# Editing a minibinder against tubulin-specific chaperone A

The target was tubulin-specific chaperone A from Ustilaginaceae, possibly one domain of it: MSAELASIKRQLTIKTGEESSYLVEAKQQETRIAQFIDAGRDEYDVKQQRSVLADTLKMIPDCRKRLQLATDELLNYVQGLQDSPQVNESSELVAAKQLLTETQAQLDSPLPVV

The starting binder had 78 residues: GEERITEDSVNLLFAIMREVFYEVQEKEPSVPVDLIKKAKERMRELVEEYLDMLEGKTESEAKEKLREIFEKEVEALQ

This is the structural model for those sequences.
């Protein structure tokens, strides 16, 4: 696998993971806020937890933008390889196309409304 | 067998970090949330470095290391 392709794929995988992780953390933080309210925690403590949720939610649109950019970079690289018939159409190209399919599915998923 | 960290373990590593974040906050609820936010942000920024550092480790070993790092980051910010 060429070093450039490996780097592009790795960055894309990281961006998919970053967005997914913020989404999961936001749901976990919502649960934590509900638990604080149910436990009768002080209003200041609840407000601090809501601030953490707000900060997490603010990161998600930027994560989606970076995910789209990383997906576009891999797509452009793969399309350039198809214009070069001497390039090995090996397991490297197949894996890259598979990754594109998976990340396009993630990009097609709507982000939660804030 | 317990899964080992590879260069493809990005989602697993994020999941381990979320477990560590939850558990440390439950154990030390008096830590100011601003410090928790900064420590979390720092660790998320280093996920690629952690993939390299933890390659070959088991999930348990990786979690123990990431917990140690997170606790040190929170302490250093105080």
């Amino acid at each position: 696998m060429s070093a450039e392709l490996a780097s592009i794929k790795r960055q894309l995988t990281i961006k998919t993971g970053e967005e997914s992780s913020y989404l999961v953390e936001a749901k976990q933080q919502e649960t934590r806020i509900a638990q604080f309210i149910d436990a009768g925690r002080d209003e200041y403590d609840v407000k601090q937890q809501r601030s953490v949720l707000a900060d997490t939610l603010k990161m998600i649109p930027d994560c989606r933008k970076r995910l789209q950019l990383a997906t576009d970079e891999l797509l452009n690289y793969v399309q350039g390889l198809q214009d070069s018939p001497q390039v090995n159409e090996s397991s490297e190209l197949v894996a890259a196309k598979q990754l594109l399919t998976e990340t396009q599915a993630q990009l097609d998923s709507p982000l939660p409304v804030v | 067998g317990e899964e080992r960290i590879t260069e493809d373990s990005v989602n697993l590593l994020f999941a381990i970090m979320r477990e560590v974040f939850y558990e440390v906050q439950e154990k030390e609820p008096s830590v100011p949330v601003d410090l928790i936010k900064k420590a979390k942000e720092r660790m998320r920024e280093l996920v690629e470095e952690y993939l390299d550092m933890l390659e070959g480790k088991t999930e348990s070993e990786a979690k123990e290391k990431l917990r140690e790092i997170f606790e040190k980051e929170v302490e250093a910010l105080q």

All structures and binding outcomes here are computer predictions, not measurements.

The site was largely helical. Binder helix 1 lay along the target from T13 and I14, past G17 and S21, to R32. Binder helix 2 touched target V52 and Y22 and formed salt bridges with target D55, E25 and R10. Each trial edited the current lead, the best binder so far, beginning with the starting design.

## Trial 1: E48P

It would seem from the prediction that E48P left affinity about where it was. In helix 2, the glutamate had formed a salt bridge with target R10, hydrogen-bonded to Q11 and rested against I14. Proline kept the I14 contact and held R10 through a backbone hydrogen bond, which may explain why a residue usually awkward in helices was tolerated. The edit was not kept.

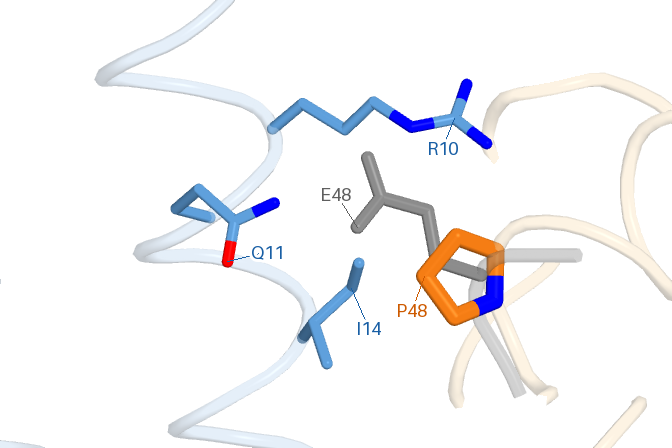
E48P beside target R10, Q11 and I14, with the old side chain gray, the new one orange and target residues blue. Only one of the repeated predictions is pictured each time, with dashes for its possible hydrogen bonds; some don't hold up in repeat predictions, and the text doesn't count them.

## Trial 2: F14T

When F14T was introduced, the modelled complex was far weaker. The helix 1 phenylalanine had lain across target G17, E18 and S21. Glycine leaves a hollow on a helix surface, which a ring can cover and a short threonine probably cannot. The variant could not be placed reliably, so this remained an inference, and the edit was dropped.

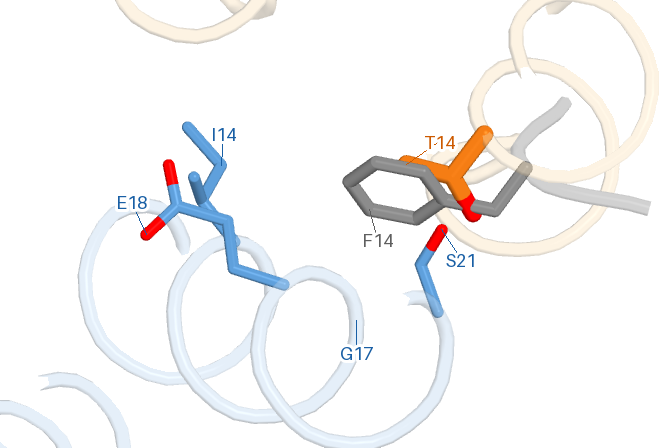
F14T beside target I14, G17, E18 and S21.

## Trial 3: E48Y

With E48Y, predicted affinity fell sharply. Tyrosine still reached target Q11 and I14 but lost R10, and the distant salt bridge from binder E26 to target R32 also disappeared. Since uncharged proline had been tolerated, the likelier problem was bulk, or losing R10 altogether. The glutamate stayed.

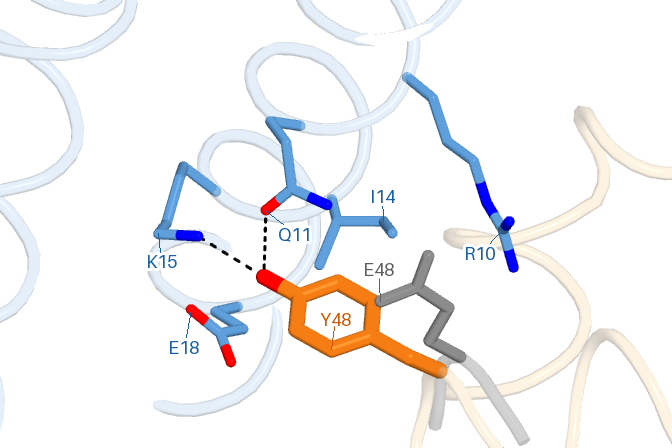
E48Y among target R10, Q11, I14, K15 and E18.

## Trial 4: E41L

E41L appeared to leave computed affinity higher. This helix 2 glutamate had no lasting partner, whereas leucine brushed target Y22 and M59. Such light contact hardly explained the gain, although replacing a charge beside two largely nonpolar side chains may have helped. The variant became the current lead.

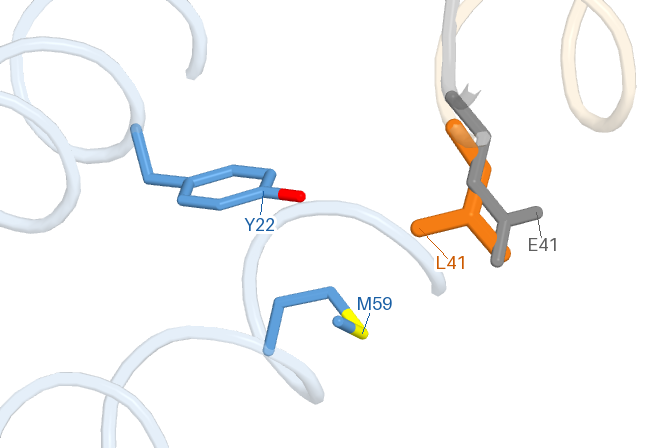
E41L beside target Y22 and M59.

## Trial 5: K37S

When K37S was introduced, the predicted complex was about as tight as before. In helix 2, lysine had hydrogen-bonded to target S51, leaned on V52 and paired with the charge of D55. Serine reached only D55, but its hydrogen bond there apparently sufficed, even as binder E48 lost some contact with target R10. The current lead was unchanged.

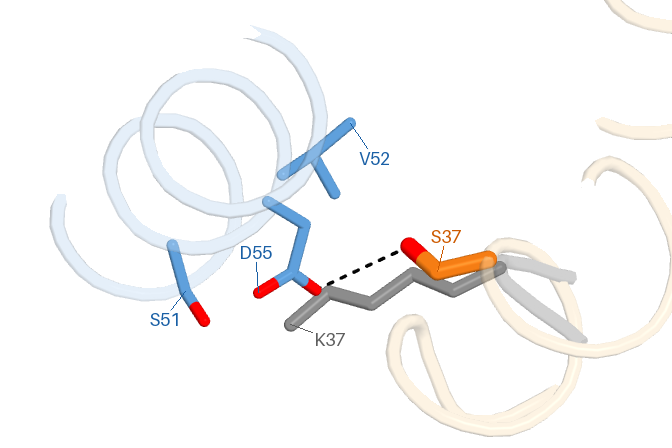
K37S beside target S51, V52 and D55.

## Trial 6: R18Y and E26Y

With R18Y and E26Y, both in helix 1, modelled affinity fell steeply. Binder R18 had hydrogen-bonded to target S21 and lain against V24 and E25; tyrosine kept E25 but bonded to Q28 instead. At binder position 26, a salt bridge with target R32 became a glancing contact. Either edit could have caused the loss, and neither was kept.

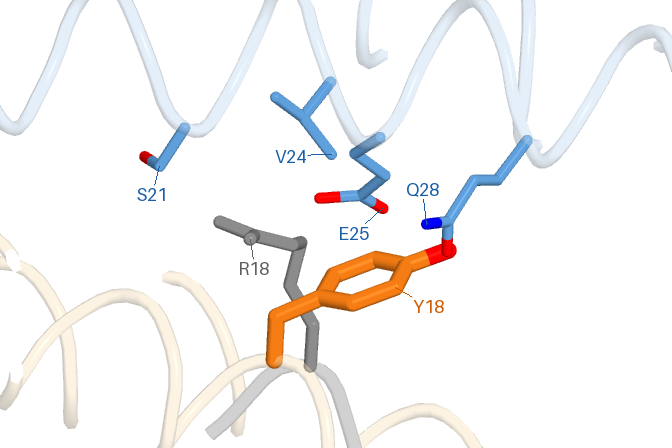
R18Y beside target S21, V24, E25 and Q28.

## Trial 7: F14Y and E26A

It would seem that F14Y and E26A left predicted affinity far lower. Tyrosine covered target G17, E18 and S21 as phenylalanine had, while alanine gave up the salt bridge to target R32. The added hydroxyl may have been hard to accommodate, but its effect could not be separated from that of the lost charge pair. Both edits were discarded.

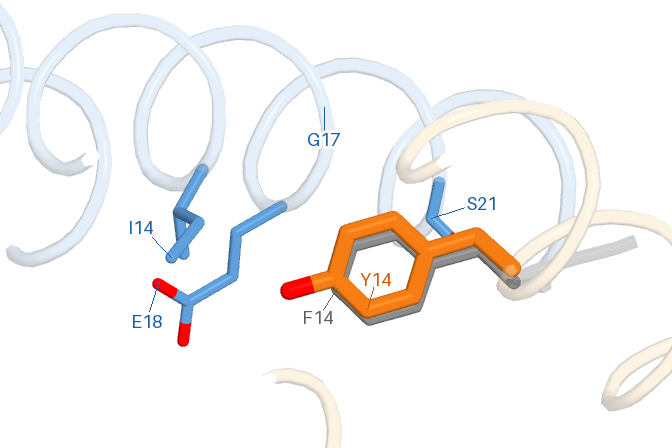
F14Y beside target I14, G17, E18 and S21.

## Trial 8: R4E and K37S

When R4E and K37S were introduced, the computed complex was tighter. Binder R4, in a loop, had made no stable contact, but glutamate formed a salt bridge with target K9, and neighbouring binder I5 settled against target R10 and T13. Serine again bonded to target D55, while the bridge from binder E26 to target R32 was lost.

K37S alone had changed little in the same background, which pointed to R4E, alone or with the serine's help. An acid plausibly suited the positive patch at target K9 and R10 better than arginine did. Both edits entered the current lead.

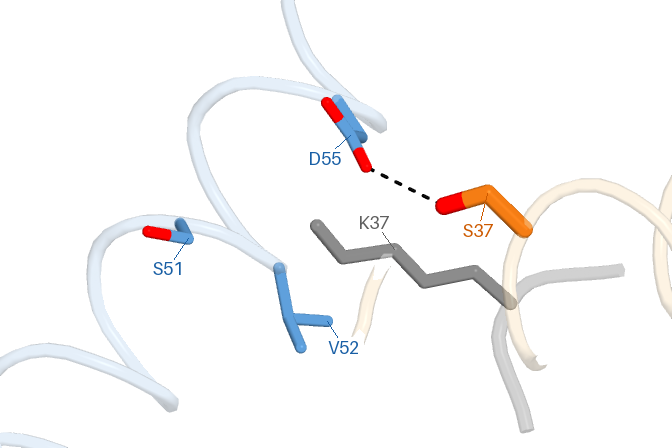
K37S with target S51, V52 and D55.

## Trial 9: E26N

With E26N, expected affinity stayed about where it was. Binder E26 by now only grazed target R32, and asparagine made a hydrogen bond to it. Exposed hydrogen bonds compete with water, which may be why this one added nothing evident. The edit was not carried forward.

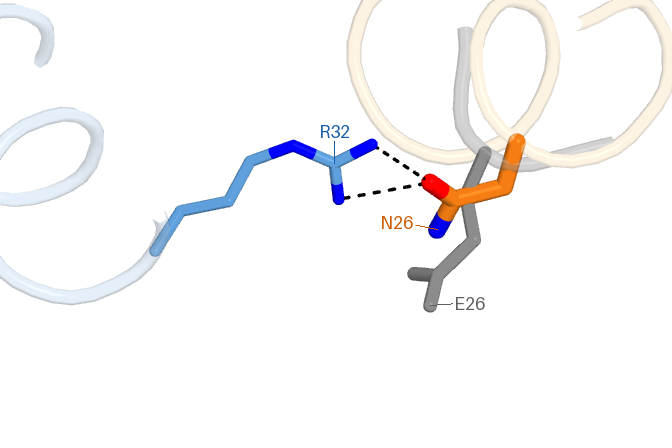
E26N beside target R32.

## Trial 10: E3T and D52N

E3T and D52N seemed to leave modelled affinity much the same. Binder loop position 3 skimmed target R10 with either side chain. At helix 2 position 52, a salt bridge to R10 became a hydrogen bond. The bridge from binder E4 to target K9 also vanished, suggesting that it was not the whole reason for the gain in trial 8. Neither edit was kept.

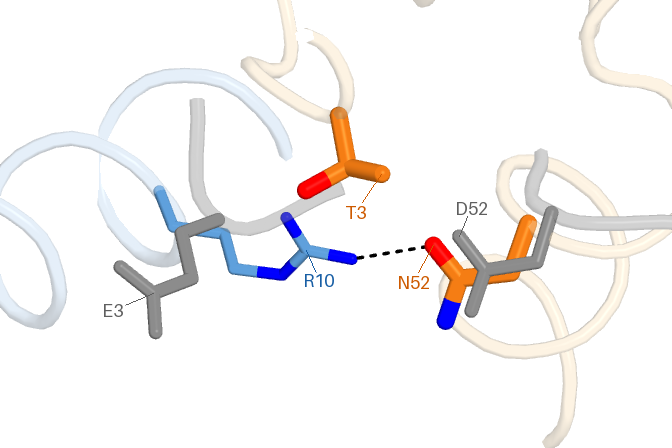
D52N and E3T near target R10.

## Trial 11: R18Q

When R18Q was introduced, the predicted complex was weaker. Glutamine hydrogen-bonded to the backbone of target S21 but lacked arginine's contacts with V24 and E25, and binder R44 moved its hydrogen bond from target Y22 to S21. Arginine's length, and its positive charge near E25, probably suited this surface; the earlier tyrosine had also lacked that charge. The arginine was retained.

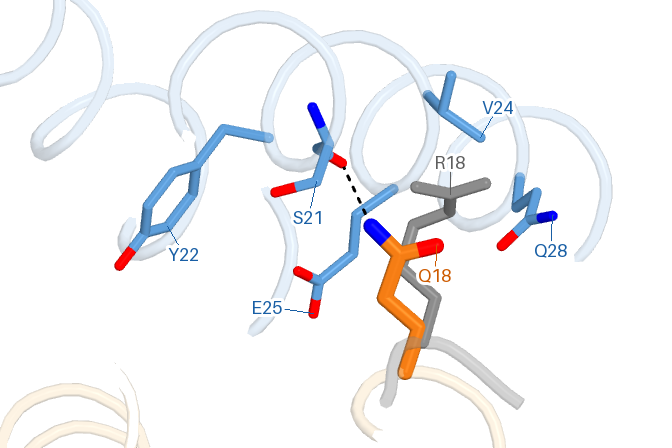
R18Q among target S21, Y22, V24, E25 and Q28.

## Trial 12: L51A

With L51A, computed affinity held roughly steady. The helix 2 leucine had rested on target I14, a contact that alanine did not maintain. Binder V10 and E48 also touched I14, perhaps making the leucine dispensable. The current lead stood.

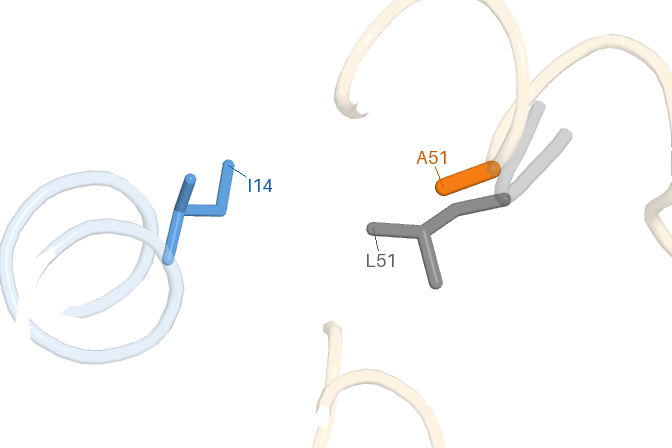
L51A beside target I14.

## Trial 13: F14I

It would seem that F14I left predicted affinity much lower. Isoleucine touched target E18 and S21 but not G17. The binder shifted, its V10 moving from target T13 to G17 and its R18 losing the hydrogen bond to target S21. Hydrophobicity alone apparently could not replace a flat ring over the glycine, and the edit was rejected.

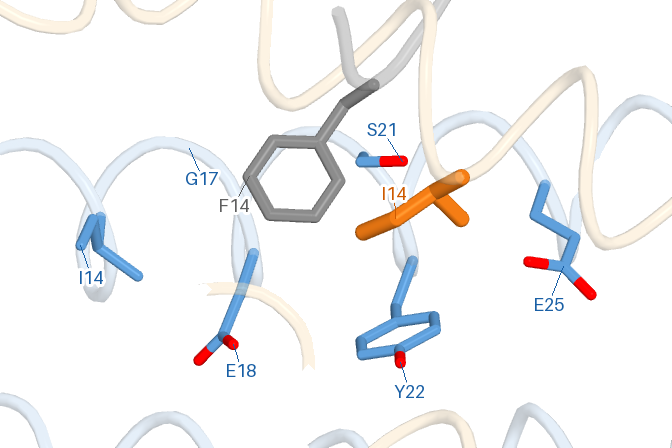
F14I near target G17, E18, S21 and their neighbours.

## Trial 14: K40V and E48T

When K40V and E48T were introduced into helix 2, the modelled complex was weaker. Valine lost lysine's salt bridge to target E25, and threonine made only faint contact with target R10, Q11 and I14. The binder shifted, taking its F14 off target G17. The cost could not be assigned to either edit, and both were dropped.

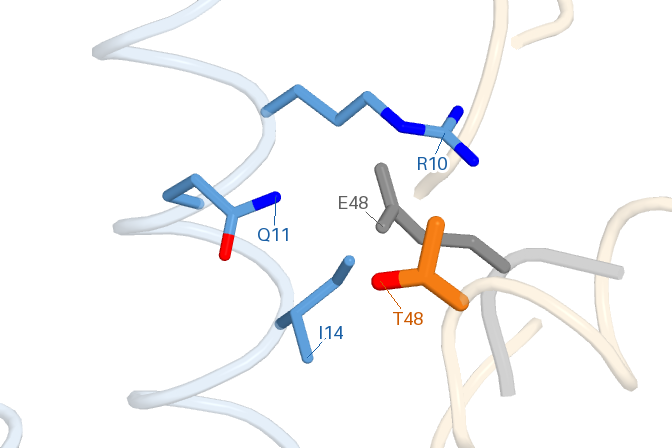
E48T beside target R10, Q11 and I14.

## Trial 15: Y22W

With Y22W, predicted affinity rose. The binder's helix 1 tyrosine had lain against target R32; tryptophan kept that contact and also reached target F36. Its larger ring system probably offered enough surface for both the arginine and the aromatic neighbour. The edit joined the current lead.

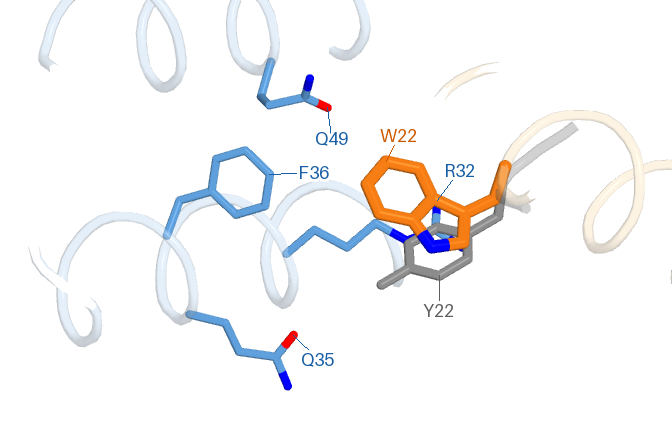
Binder edit Y22W among target R32, Q35, F36 and Q49.

## Trial 16: K40S

K40S appeared to leave computed affinity lower. Serine lost the salt bridge to target E25, and binder V33 and S37 lost packing against target S51 and D55, respectively. A new contact between binder F21 and target V52 did not compensate. As with valine, a short neutral side chain seemed unable to engage E25, so the lysine stayed.

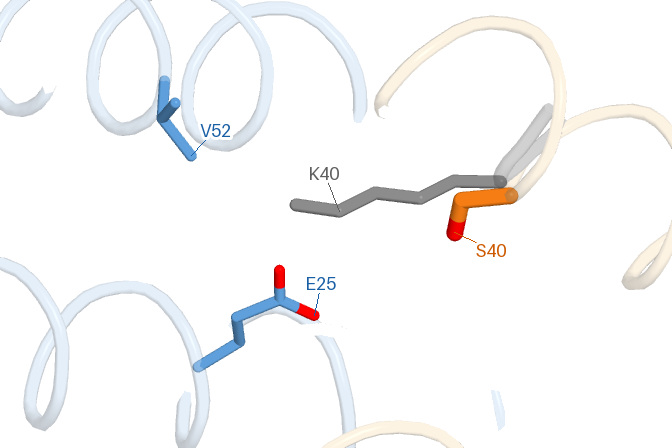
K40S beside target E25 and V52.

## The final design

The best design came from trial 15 and carried R4E, Y22W, K37S and E41L: GEEEITEDSVNLLFAIMREVFWEVQEKEPSVPVDLISKAKLRMRELVEEYLDMLEGKTESEAKEKLREIFEKEVEALQ

It was predicted to bind far better than the starting design, with a confidently modelled interface.

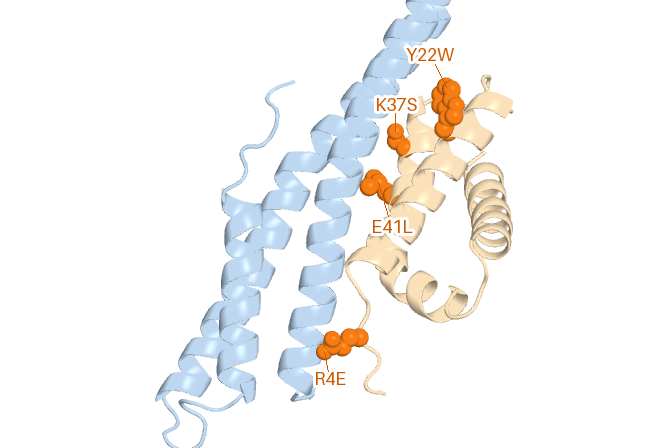
The final complex, with the target pale blue, the binder pale orange and side chains that differ from the start as orange spheres.

## What this target wants from a binder

The predictions most clearly favored phenylalanine at binder position 14, over target G17. They also favored long, positive side chains at binder positions 18 and 40, near target E25, tryptophan at 22 against target R32 and F36, and leucine over glutamate at 41. An acid at binder position 4, tested alongside serine at 37, seemed to suit target K9 and R10. Binder position 48 did best when it kept hold of R10.

Binder I5, V10, V33 and R44 also lined the interface but were never varied, while positions 3, 37, 51 and 52 tolerated the edits tried, and 26 accepted asparagine. The predictions argued against threonine or isoleucine at binder position 14, glutamine at 18, short neutral residues at 40 and tyrosine at 48. Tyrosine at 14 or 18 remained suspect, having been tried only together with an edit at 26.